Mutations in a two-helix minibinder against NADH-quinone oxidoreductase subunit C

The target is NADH-quinone oxidoreductase subunit C from Bacteroidota, possibly one domain of it: MENLLQYIEEKLKAKFGDAIISAEQSYDFPVYVIKREKLFEIIQYLKEDPEMGFEFLTTLCGLHFPDNKGQELGMMYQLHNMPKNWRIRLKTFFPIADPEVQTLTPLFSSANWQERQEFDFFGIIFKGHPDLKRILNMDEMNYHPMRKEYPLEDGTRTDKNDSMFGR
The binder is a 75-residue minibinder, and this starting design is the first template: DEAEIIADIIDIINVIRIIIFMLRLLIKYGPSMSDRDLRSLLESIREHLDALGFLIRQLRRSIRRYRRSRRRRRR

Here is the predicted structure of the unmutated complex.
């Protein structure tokens, strides 16, 4: 959809105002940077509003920008409306000294396991997660190889092999 | 149209990576998981497998739309 960015931005800004910090296009989907305090509400709206219908969490991933003082950590969420083939990406950033975001486990059961991995890997705390501690004892399963295969976010990760995926 | 194909492929790759991650957890920790944790993990795997199927079908549609679009321009 040529105007998906504009359509979604108008809806999000009307409902959440300045919680929508920036908007840009990537491939065929919009990317919004949002305030972490409104993360749950925005994603709930995108999932549950009948005109939005972003019912699938494709993936989530931690972000680390050591030089971005006060906003060194972040989260990326990729959502999908399968019937319409609409994609949306949300990003939120926060200080490494206060690395907390609201869990999405009430909205997406798959968030349970993915958030536990990001907690283990980045130290991001998912407030309200029913069992955030357990994945630490999985010894990261020799994650040195998996670090090489993690999706690369534009300008945020150093994994050169994933640049063709356009994270 | 090309952007849509690339995004479809990226989504497929990301879903596959998440499925592989969850399968590795199942292999390593499945025998010692509580029934609740095992059911949660299996449900998450099923959801991503369903999404993969939809994404592959969508990729096929995106390619067909792209090919039809190029034929019309050449005429």
């Amino acid at each position: 959809m040529e105007n998906l960015l504009q359509y979604i931005e108008e809806k999000l800004k009307a409902k959440f105002g300045d919680a929508i910090i920036s908007a840009e296009q990537s491939y065929d989907f919009p990317v919004y940077v949002i305030k972490r305090e409104k993360l749950f509400e925005i994603i709930q709206y995108l999932k549950e509003d009948p005109e939005m219908g972003f019912e699938f969490l494709t993936t989530l991933c931690g972000l680390h920008f050591p030089d971005n003082k006060g906003q060194e950590l972040g989260m990326m969420y990729q959502l999908h409306n399968m019937p319409k083939n609409w994609r949306i990406r949300l990003k939120t950033f926060f200080p490494i000294a206060d690395p907390e975001v609201q869990t999405l486990t009430p909205l997406f059961s798959s968030a349970n396991w993915q958030e536990r991995q990001e907690f283990d890997f980045f130290g991001i705390i998912f407030k309200g997660h029913p069992d955030l501690k357990r994945i630490l004892n999985m010894d990261e399963m020799n994650y040195h190889p998996m670090r090489k295969e993690y999706p690369l976010e534009d300008g945020t990760r150093t994994d050169k092999n994933d640049s063709m995926f356009g994270r | 149209d090309e952007a849509e194909i690339i995004a479809d492929i990226i989504d497929i790759i990301n879903v596959i990576r998440i499925i592989i991650f969850m399968l590795r957890l199942l292999i390593k920790y499945g025998p010692s998981m509580s029934d609740r944790d095992l059911r949660s993990l299996l449900e998450s795997i099923r959801e991503h497998l369903d999404a993969l199927g939809f994404l592959i079908r969508q990729l096929r549609r995106s390619i067909r739309r792209y090919r039809r679009s190029r034929r019309r321009r050449r005429r």
The structures and binding effects described here are all computational predictions; none comes from an experimental measurement.

Q: The first mutant carries two mutations in helix 1 of the binder, Arg17 to Asp and Arg24 to Trp. Neither arginine has a steady contact with the target in the template. What happens to predicted binding?

A: It is much weaker, and the template stays. The model finds no reliable placement for the mutant, so there are no new contacts to interpret. Arg17 to Asp reverses a charge and Arg24 to Trp removes one, but the contacts do not explain the loss or divide it between the two.

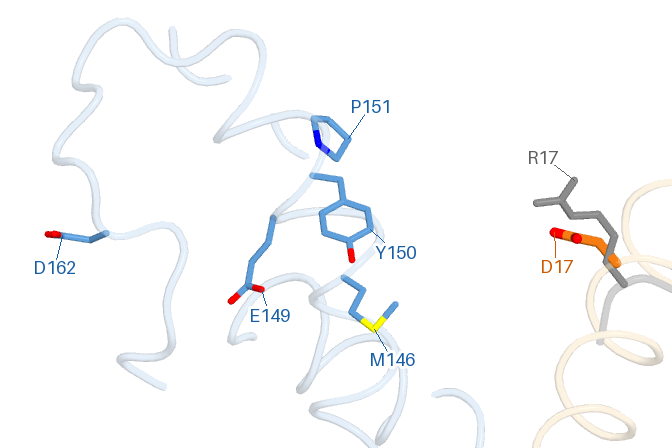
Binder mutation Arg17 to Asp, with the old side chain gray, the new one orange and target residues Met146, Glu149, Tyr150, Pro151 and Asp162 blue. These views use one predicted model apiece and draw its polar contacts as dashes; the text counts only contacts that most of the models share.

Q: Leu25, in helix 1, rests against the target's Met138. How does the mutation Leu25 to His compare with the template?

A: The mutant is a poorer predicted binder, and the template is kept. His25 now meets Trp113 and Ile135 instead of Met138, while Glu4 of the binder loses its hydrogen bond to Asn85. A likely reason is that histidine, more polar than leucine, is less suited to these largely hydrophobic neighbors.

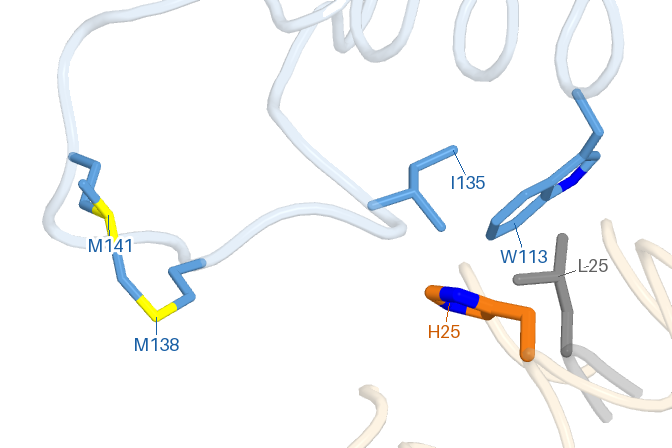
Binder mutation Leu25 to His, shown with target residues Trp113, Ile135, Met138 and Met141.

Q: Asp11, in helix 1, lies against the target's Thr58, hydrogen-bonds to His80 and forms a salt bridge with Arg87. Lys28, further along the helix, only grazes Asp139 and Met141. What do Asp11 to Val and Lys28 to Arg do together?

A: They are predicted to diminish binding greatly, so the template does not change. Val11 touches Phe29, His80 and Arg87, but without the hydrogen bond or the salt bridge. Arg28 gains a salt bridge with Asp139. The loss of a negative charge facing Arg87 probably matters, though the paired mutations are not separated.

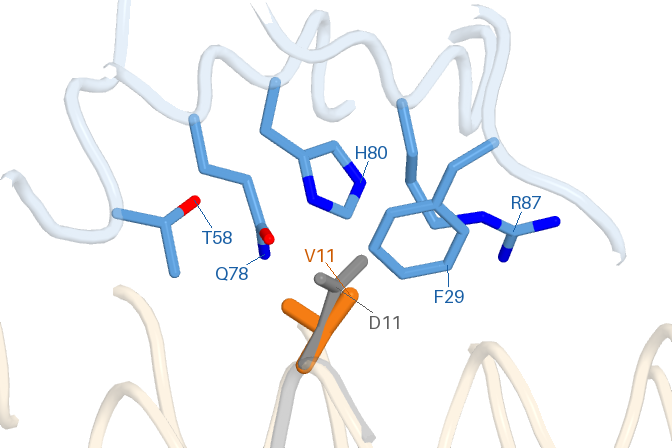
Binder mutation Asp11 to Val, shown with target residues Phe29, Thr58, Gln78, His80 and Arg87.

Q: Ala7, in helix 1, sits against Phe29 and Arg87 of the target. Can a longer, negatively charged residue take its place, as in Ala7 to Glu?

A: Predicted affinity falls sharply, and the template stands. No trustworthy pose emerges, even though glutamate's charge is opposite to that of Arg87. The likely problem is size: glutamate is much bulkier than alanine.

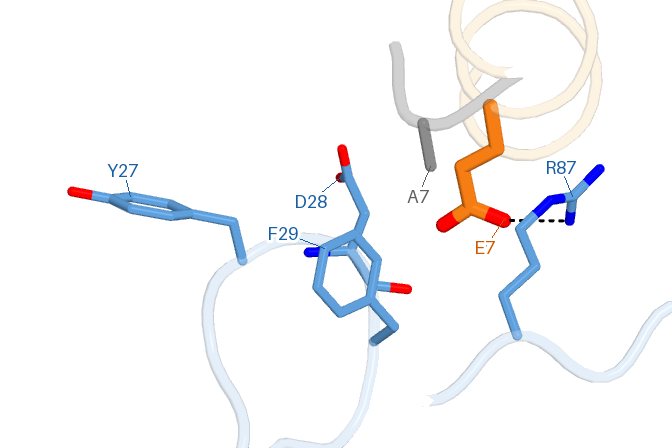
Binder mutation Ala7 to Glu, shown with target residues Tyr27, Asp28, Phe29 and Arg87.

Q: Ile10 touches the target's Tyr27, and its helix 1 neighbor Asp11 holds the contacts with Thr58, His80 and Arg87. What follows from Ile10 to Met plus Asp11 to Ser?

A: The mutant ranks far lower, leaving the template in place. The model cannot dock it with confidence. Serine has no charge to pair with Arg87, which may account for part of the loss, but the share due to Met10 is unknown.

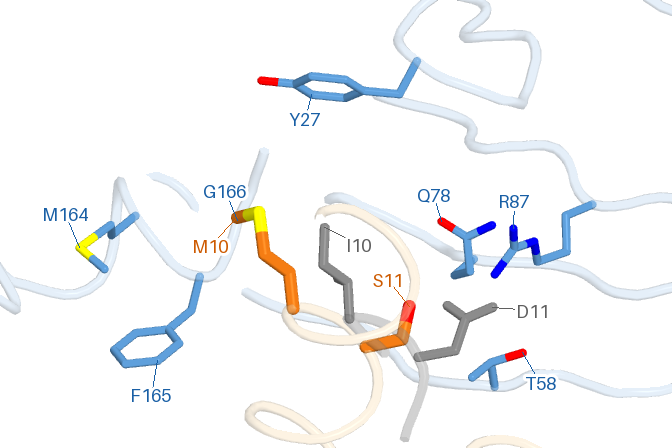
Binder mutations Ile10 to Met and Asp11 to Ser, shown with target residues Tyr27, Thr58, Gln78, Arg87, Met164, Phe165 and Gly166.

Q: What if Ile10, the residue resting on the target's Tyr27, is changed alone, by the mutation Ile10 to Asn?

A: This too is a much poorer predicted binder, and the template is retained. The mutant has no dependable pose. Asparagine is polar where isoleucine is hydrophobic, which probably suits the contact with Tyr27 badly.

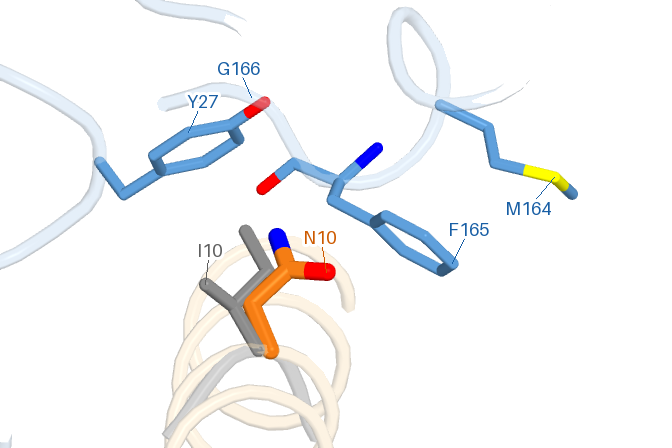
Binder mutation Ile10 to Asn, with the mutant laid onto the earlier design's pose beside target residues Tyr27, Met164, Phe165 and Gly166.

Q: Ala7, against Phe29 and Arg87 of the target, is now given a positive charge by the mutation Ala7 to Arg. Does that alter predicted binding?

A: Yes, it becomes far weaker, and the template is unchanged. Again the prediction yields no pose worth trusting. Arginine is much larger than alanine and shares the charge of Arg87, so both crowding and repulsion are plausible.

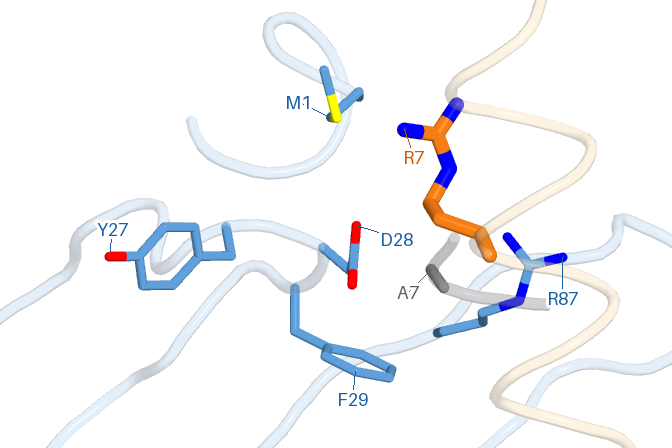
Binder mutation Ala7 to Arg, shown with target residues Met1, Tyr27, Asp28, Phe29 and Arg87.

Q: Arg17, in helix 1, has no lasting contact with the target. What does removing its side chain altogether, by Arg17 to Gly, do?

A: It is predicted to diminish binding by a wide margin, so the template remains. The mutant's placement is uncertain. Since Arg17 has no steady partner on the target, the contacts offer no explanation.

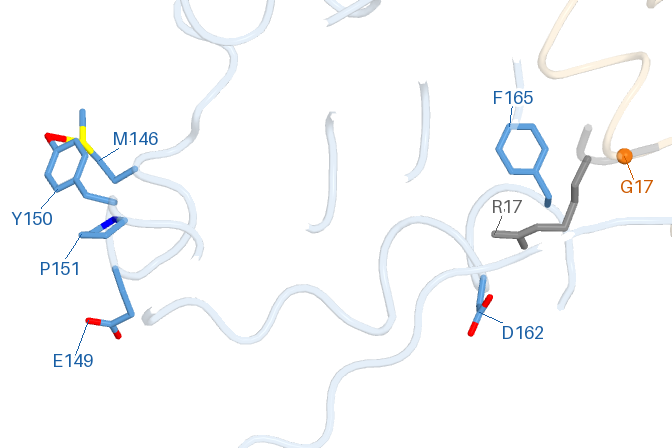
Binder mutation Arg17 to Gly, shown with target residues Met146, Glu149, Tyr150, Pro151, Asp162 and Phe165.

Q: Glu4, in helix 1, hydrogen-bonds to the target's Asn85 despite lying near the like-charged Asp28. Glu47, in helix 2, hydrogen-bonds to Ser109. What is the effect of shortening both, with Glu4 to Asp and Glu47 to Asp?

A: Predicted affinity drops a long way, and the template carries on. Both hydrogen bonds disappear: Asp4 keeps only the unfavorable closeness to Asp28, and Asp47 merely brushes Phe56 and Ser109. Aspartate has the same charge but a shorter reach, which probably explains the lost bonds. Which loss costs more is not shown.

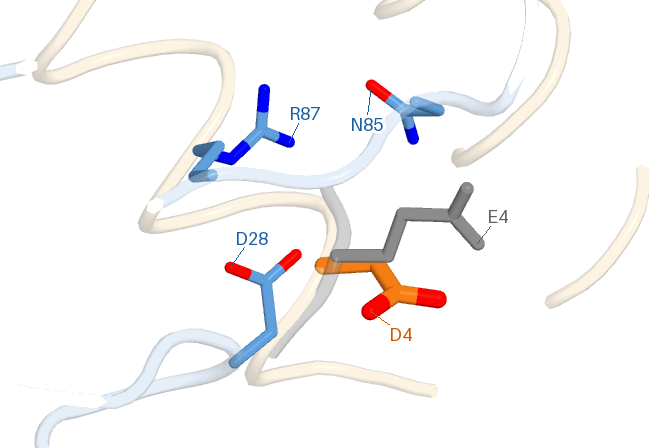
Binder mutation Glu4 to Asp, shown with target residues Asp28, Asn85 and Arg87.

Q: Gln58, near the end of helix 2, rests against the target's Asn85. How does Gln58 to Asp fare?

A: The mutant ranks far below the template, which stays. The binder shifts on the target, and Asp58 has only a faint contact with Asn85. Aspartate is shorter and charged, so it may suit this spot poorly, but one weakened contact hardly explains so large a fall.

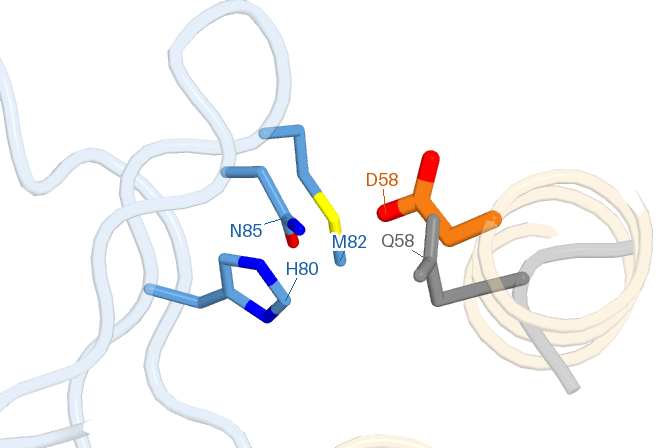
Binder mutation Gln58 to Asp, shown with target residues His80, Met82 and Asn85.

Q: His48, in helix 2, has only slight contact with Leu57, Thr58, Ser110 and Gln114 of the target. What does His48 to Tyr change?

A: Predicted binding is stronger, and this mutant becomes the new template. Tyr48 lies against Phe56 and Ser110, and hydrogen-bonds to Ser110, Gln114 and the backbone of Leu57. Tyrosine's larger aromatic ring and its hydroxyl group probably let it combine hydrophobic and polar contacts here.

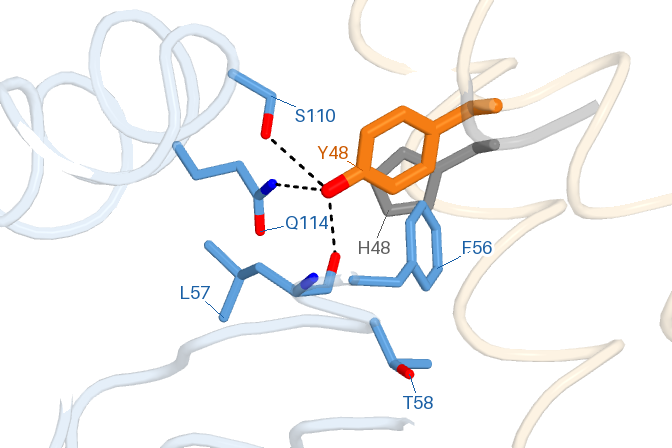
Binder mutation His48 to Tyr, shown with target residues Phe56, Leu57, Thr58, Ser110 and Gln114.

Q: In the template with Tyr48, Asp11 still contacts Thr58, His80 and Arg87, while Tyr29, also in helix 1, just touches the target's Ile135. What happens with Asp11 to Pro and Tyr29 to Asp?

A: The pair makes a far poorer predicted binder, and the Tyr48 template is kept. No convincing pose is found. Proline cannot replace the charge that Asp11 offers Arg87, a probable factor, though the effect of Asp29 is not isolated.

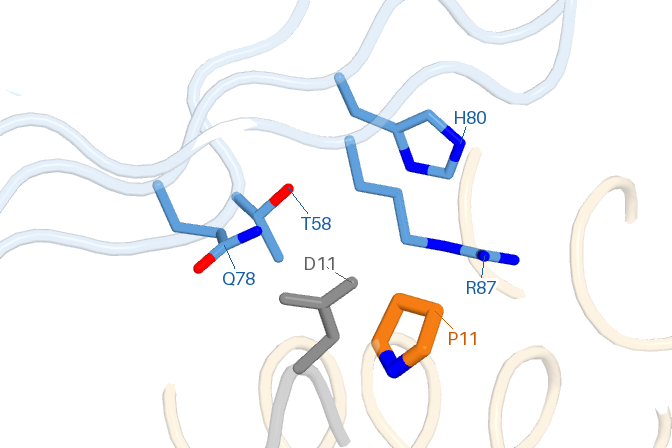
Binder mutation Asp11 to Pro, shown with target residues Thr58, Gln78, His80 and Arg87.

Q: Phe21, in helix 1, rests on the target's Trp113 and Gln117. Ser40, in helix 2, has a light contact with Trp113. How does the mutant with Phe21 to Thr and Ser40 to Met rank?

A: Much lower, so the template is not replaced. The model gives no firm pose. Threonine lacks the aromatic ring that phenylalanine sets against Trp113, a likely weakness, but Met40 may contribute as well.

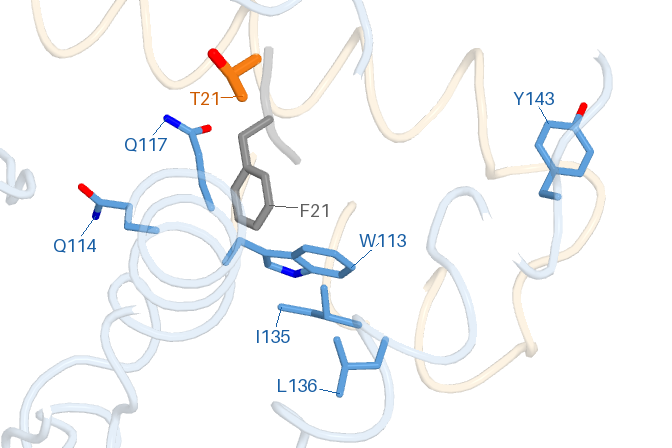
Binder mutation Phe21 to Thr, shown with target residues Trp113, Gln114, Gln117, Ile135, Leu136 and Tyr143.

Q: Asn14, in helix 1, sits against the target's Thr59, and Tyr48 makes its contacts with Phe56, Leu57, Ser110 and Gln114. What do Asn14 to Ser and Tyr48 to His do together?

A: Predicted binding is weaker, and Tyr48 stays in the template. Ser14 still touches Thr59, but His48 keeps only Phe56 and loses every hydrogen bond Tyr48 made. That loss is the likelier cause, in keeping with the earlier gain from His48 to Tyr alone; any effect of Ser14 is unresolved.

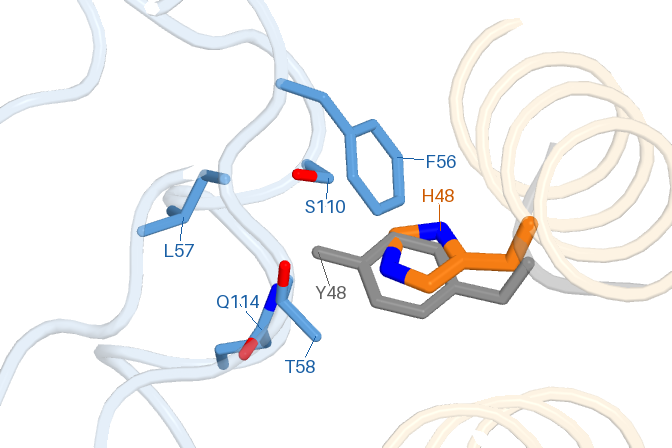
Binder mutation Tyr48 to His, shown with target residues Phe56, Leu57, Thr58, Ser110 and Gln114.

Q: Asp37, at the start of helix 2, touches Trp113 but lies near Asp131, a like charge on the target. Does the uncharged, hydrophobic residue in Asp37 to Ile make a difference?

A: Almost none: predicted affinity is about level, and the template is left as it is. The binder shifts, Ile37 meets Ile135, and Ser44 gains a hydrogen bond to Trp113, while Met33 loses its contact there. Relief from the like charge may be offset by the contacts given up.

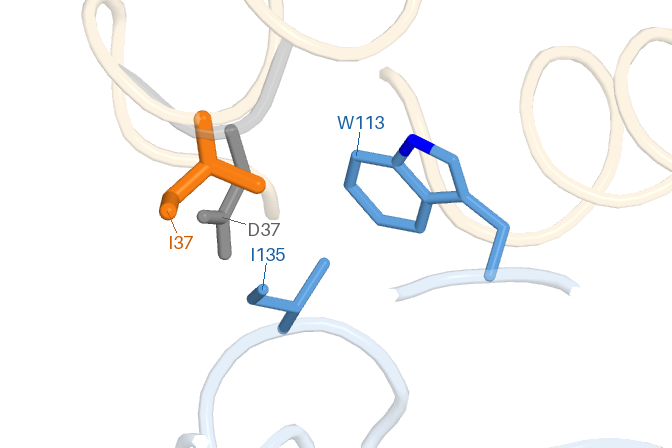
Binder mutation Asp37 to Ile, shown with target residues Trp113 and Ile135.

Q: Ile10 lies against the target's Tyr27. Is the slightly smaller hydrophobic residue in Ile10 to Val enough?

A: The mutant ranks lower, and the template holds. Val10 has no steady contact with the target, and Asp11 loses its hydrogen bond to His80. Valine is hydrophobic but smaller, so it probably fills the space beside Tyr27 less well.

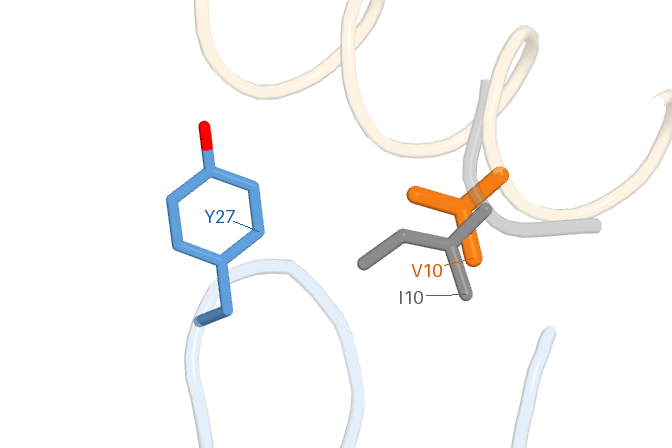
Binder mutation Ile10 to Val, shown with target residue Tyr27.

Q: Two helix 2 positions change together: Ser40, which only skims Trp113, and Gln58, which rests on Asn85. What do Ser40 to Gln and Gln58 to Ile bring?

A: They are predicted to boost binding, and the mutant becomes the template. Gln40 hydrogen-bonds to Asn112 and the backbone of Ser109, and lies against Asn112 and Trp113. Ile58 touches Met82 as well as Asn85. Glutamine's longer polar side chain and isoleucine's hydrophobic one both seem to fit, but their shares of the gain are not separated.

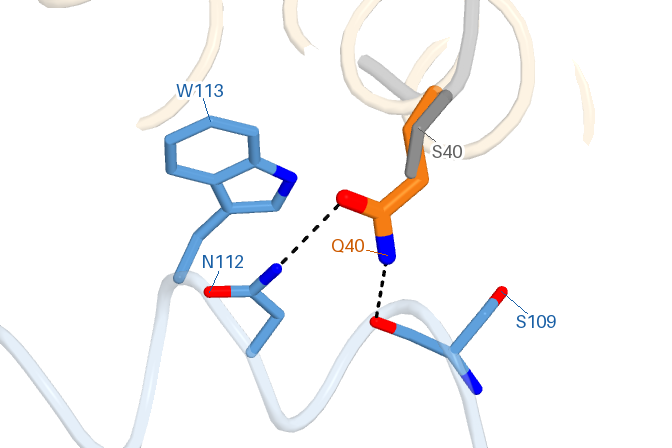
Binder mutation Ser40 to Gln, shown with target residues Ser109, Asn112 and Trp113.

The last template is the best design overall. It differs from the starting design by His48 to Tyr, Ser40 to Gln and Gln58 to Ile, and it is a far better predicted binder: DEAEIIADIIDIINVIRIIIFMLRLLIKYGPSMSDRDLRQLLESIREYLDALGFLIRILRRSIRRYRRSRRRRRR

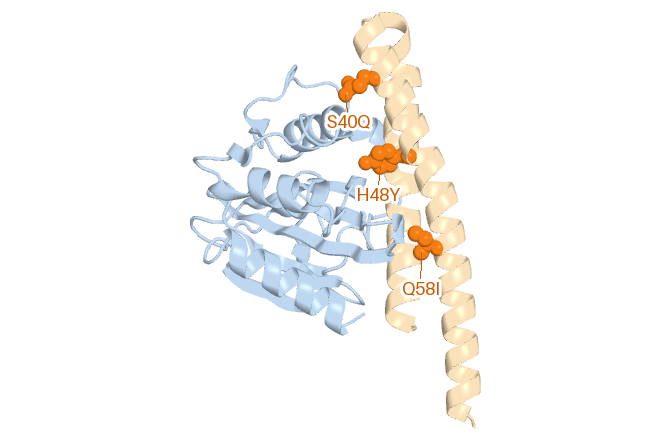
The whole final complex, with the target pale blue, the binder pale orange, and the side chains that differ from the starting design as orange spheres.

Q: What does this target want from a binder?

A: In helix 1, the predictions favor a small residue at position 7, against Phe29 and Arg87, and isoleucine at 10, against Tyr27; asparagine and even valine do worse there. They favor aspartate at 11, facing His80 and Arg87, although every replacement tried came with a second mutation. Leucine is preferred to histidine at 25, near Trp113 and Ile135. Phenylalanine at 21 looks valuable beside Trp113, but was tested only in a pair.

In helix 2, tyrosine at 48 has the clearest support, joining Phe56 to the polar groups around Ser110 and Gln114. Glutamine at 40 and isoleucine at 58 are favored as a pair, reaching Asn112 and Met82 respectively. Glutamate at 4 and 47 appears better than aspartate, again judged only together. Position 37 tolerates either aspartate or isoleucine.

The predictions advise against bulky charged residues at 7, aspartate at 58 and the loss of Arg17, even though Arg17 has no steady target contact and its role remains unexplained.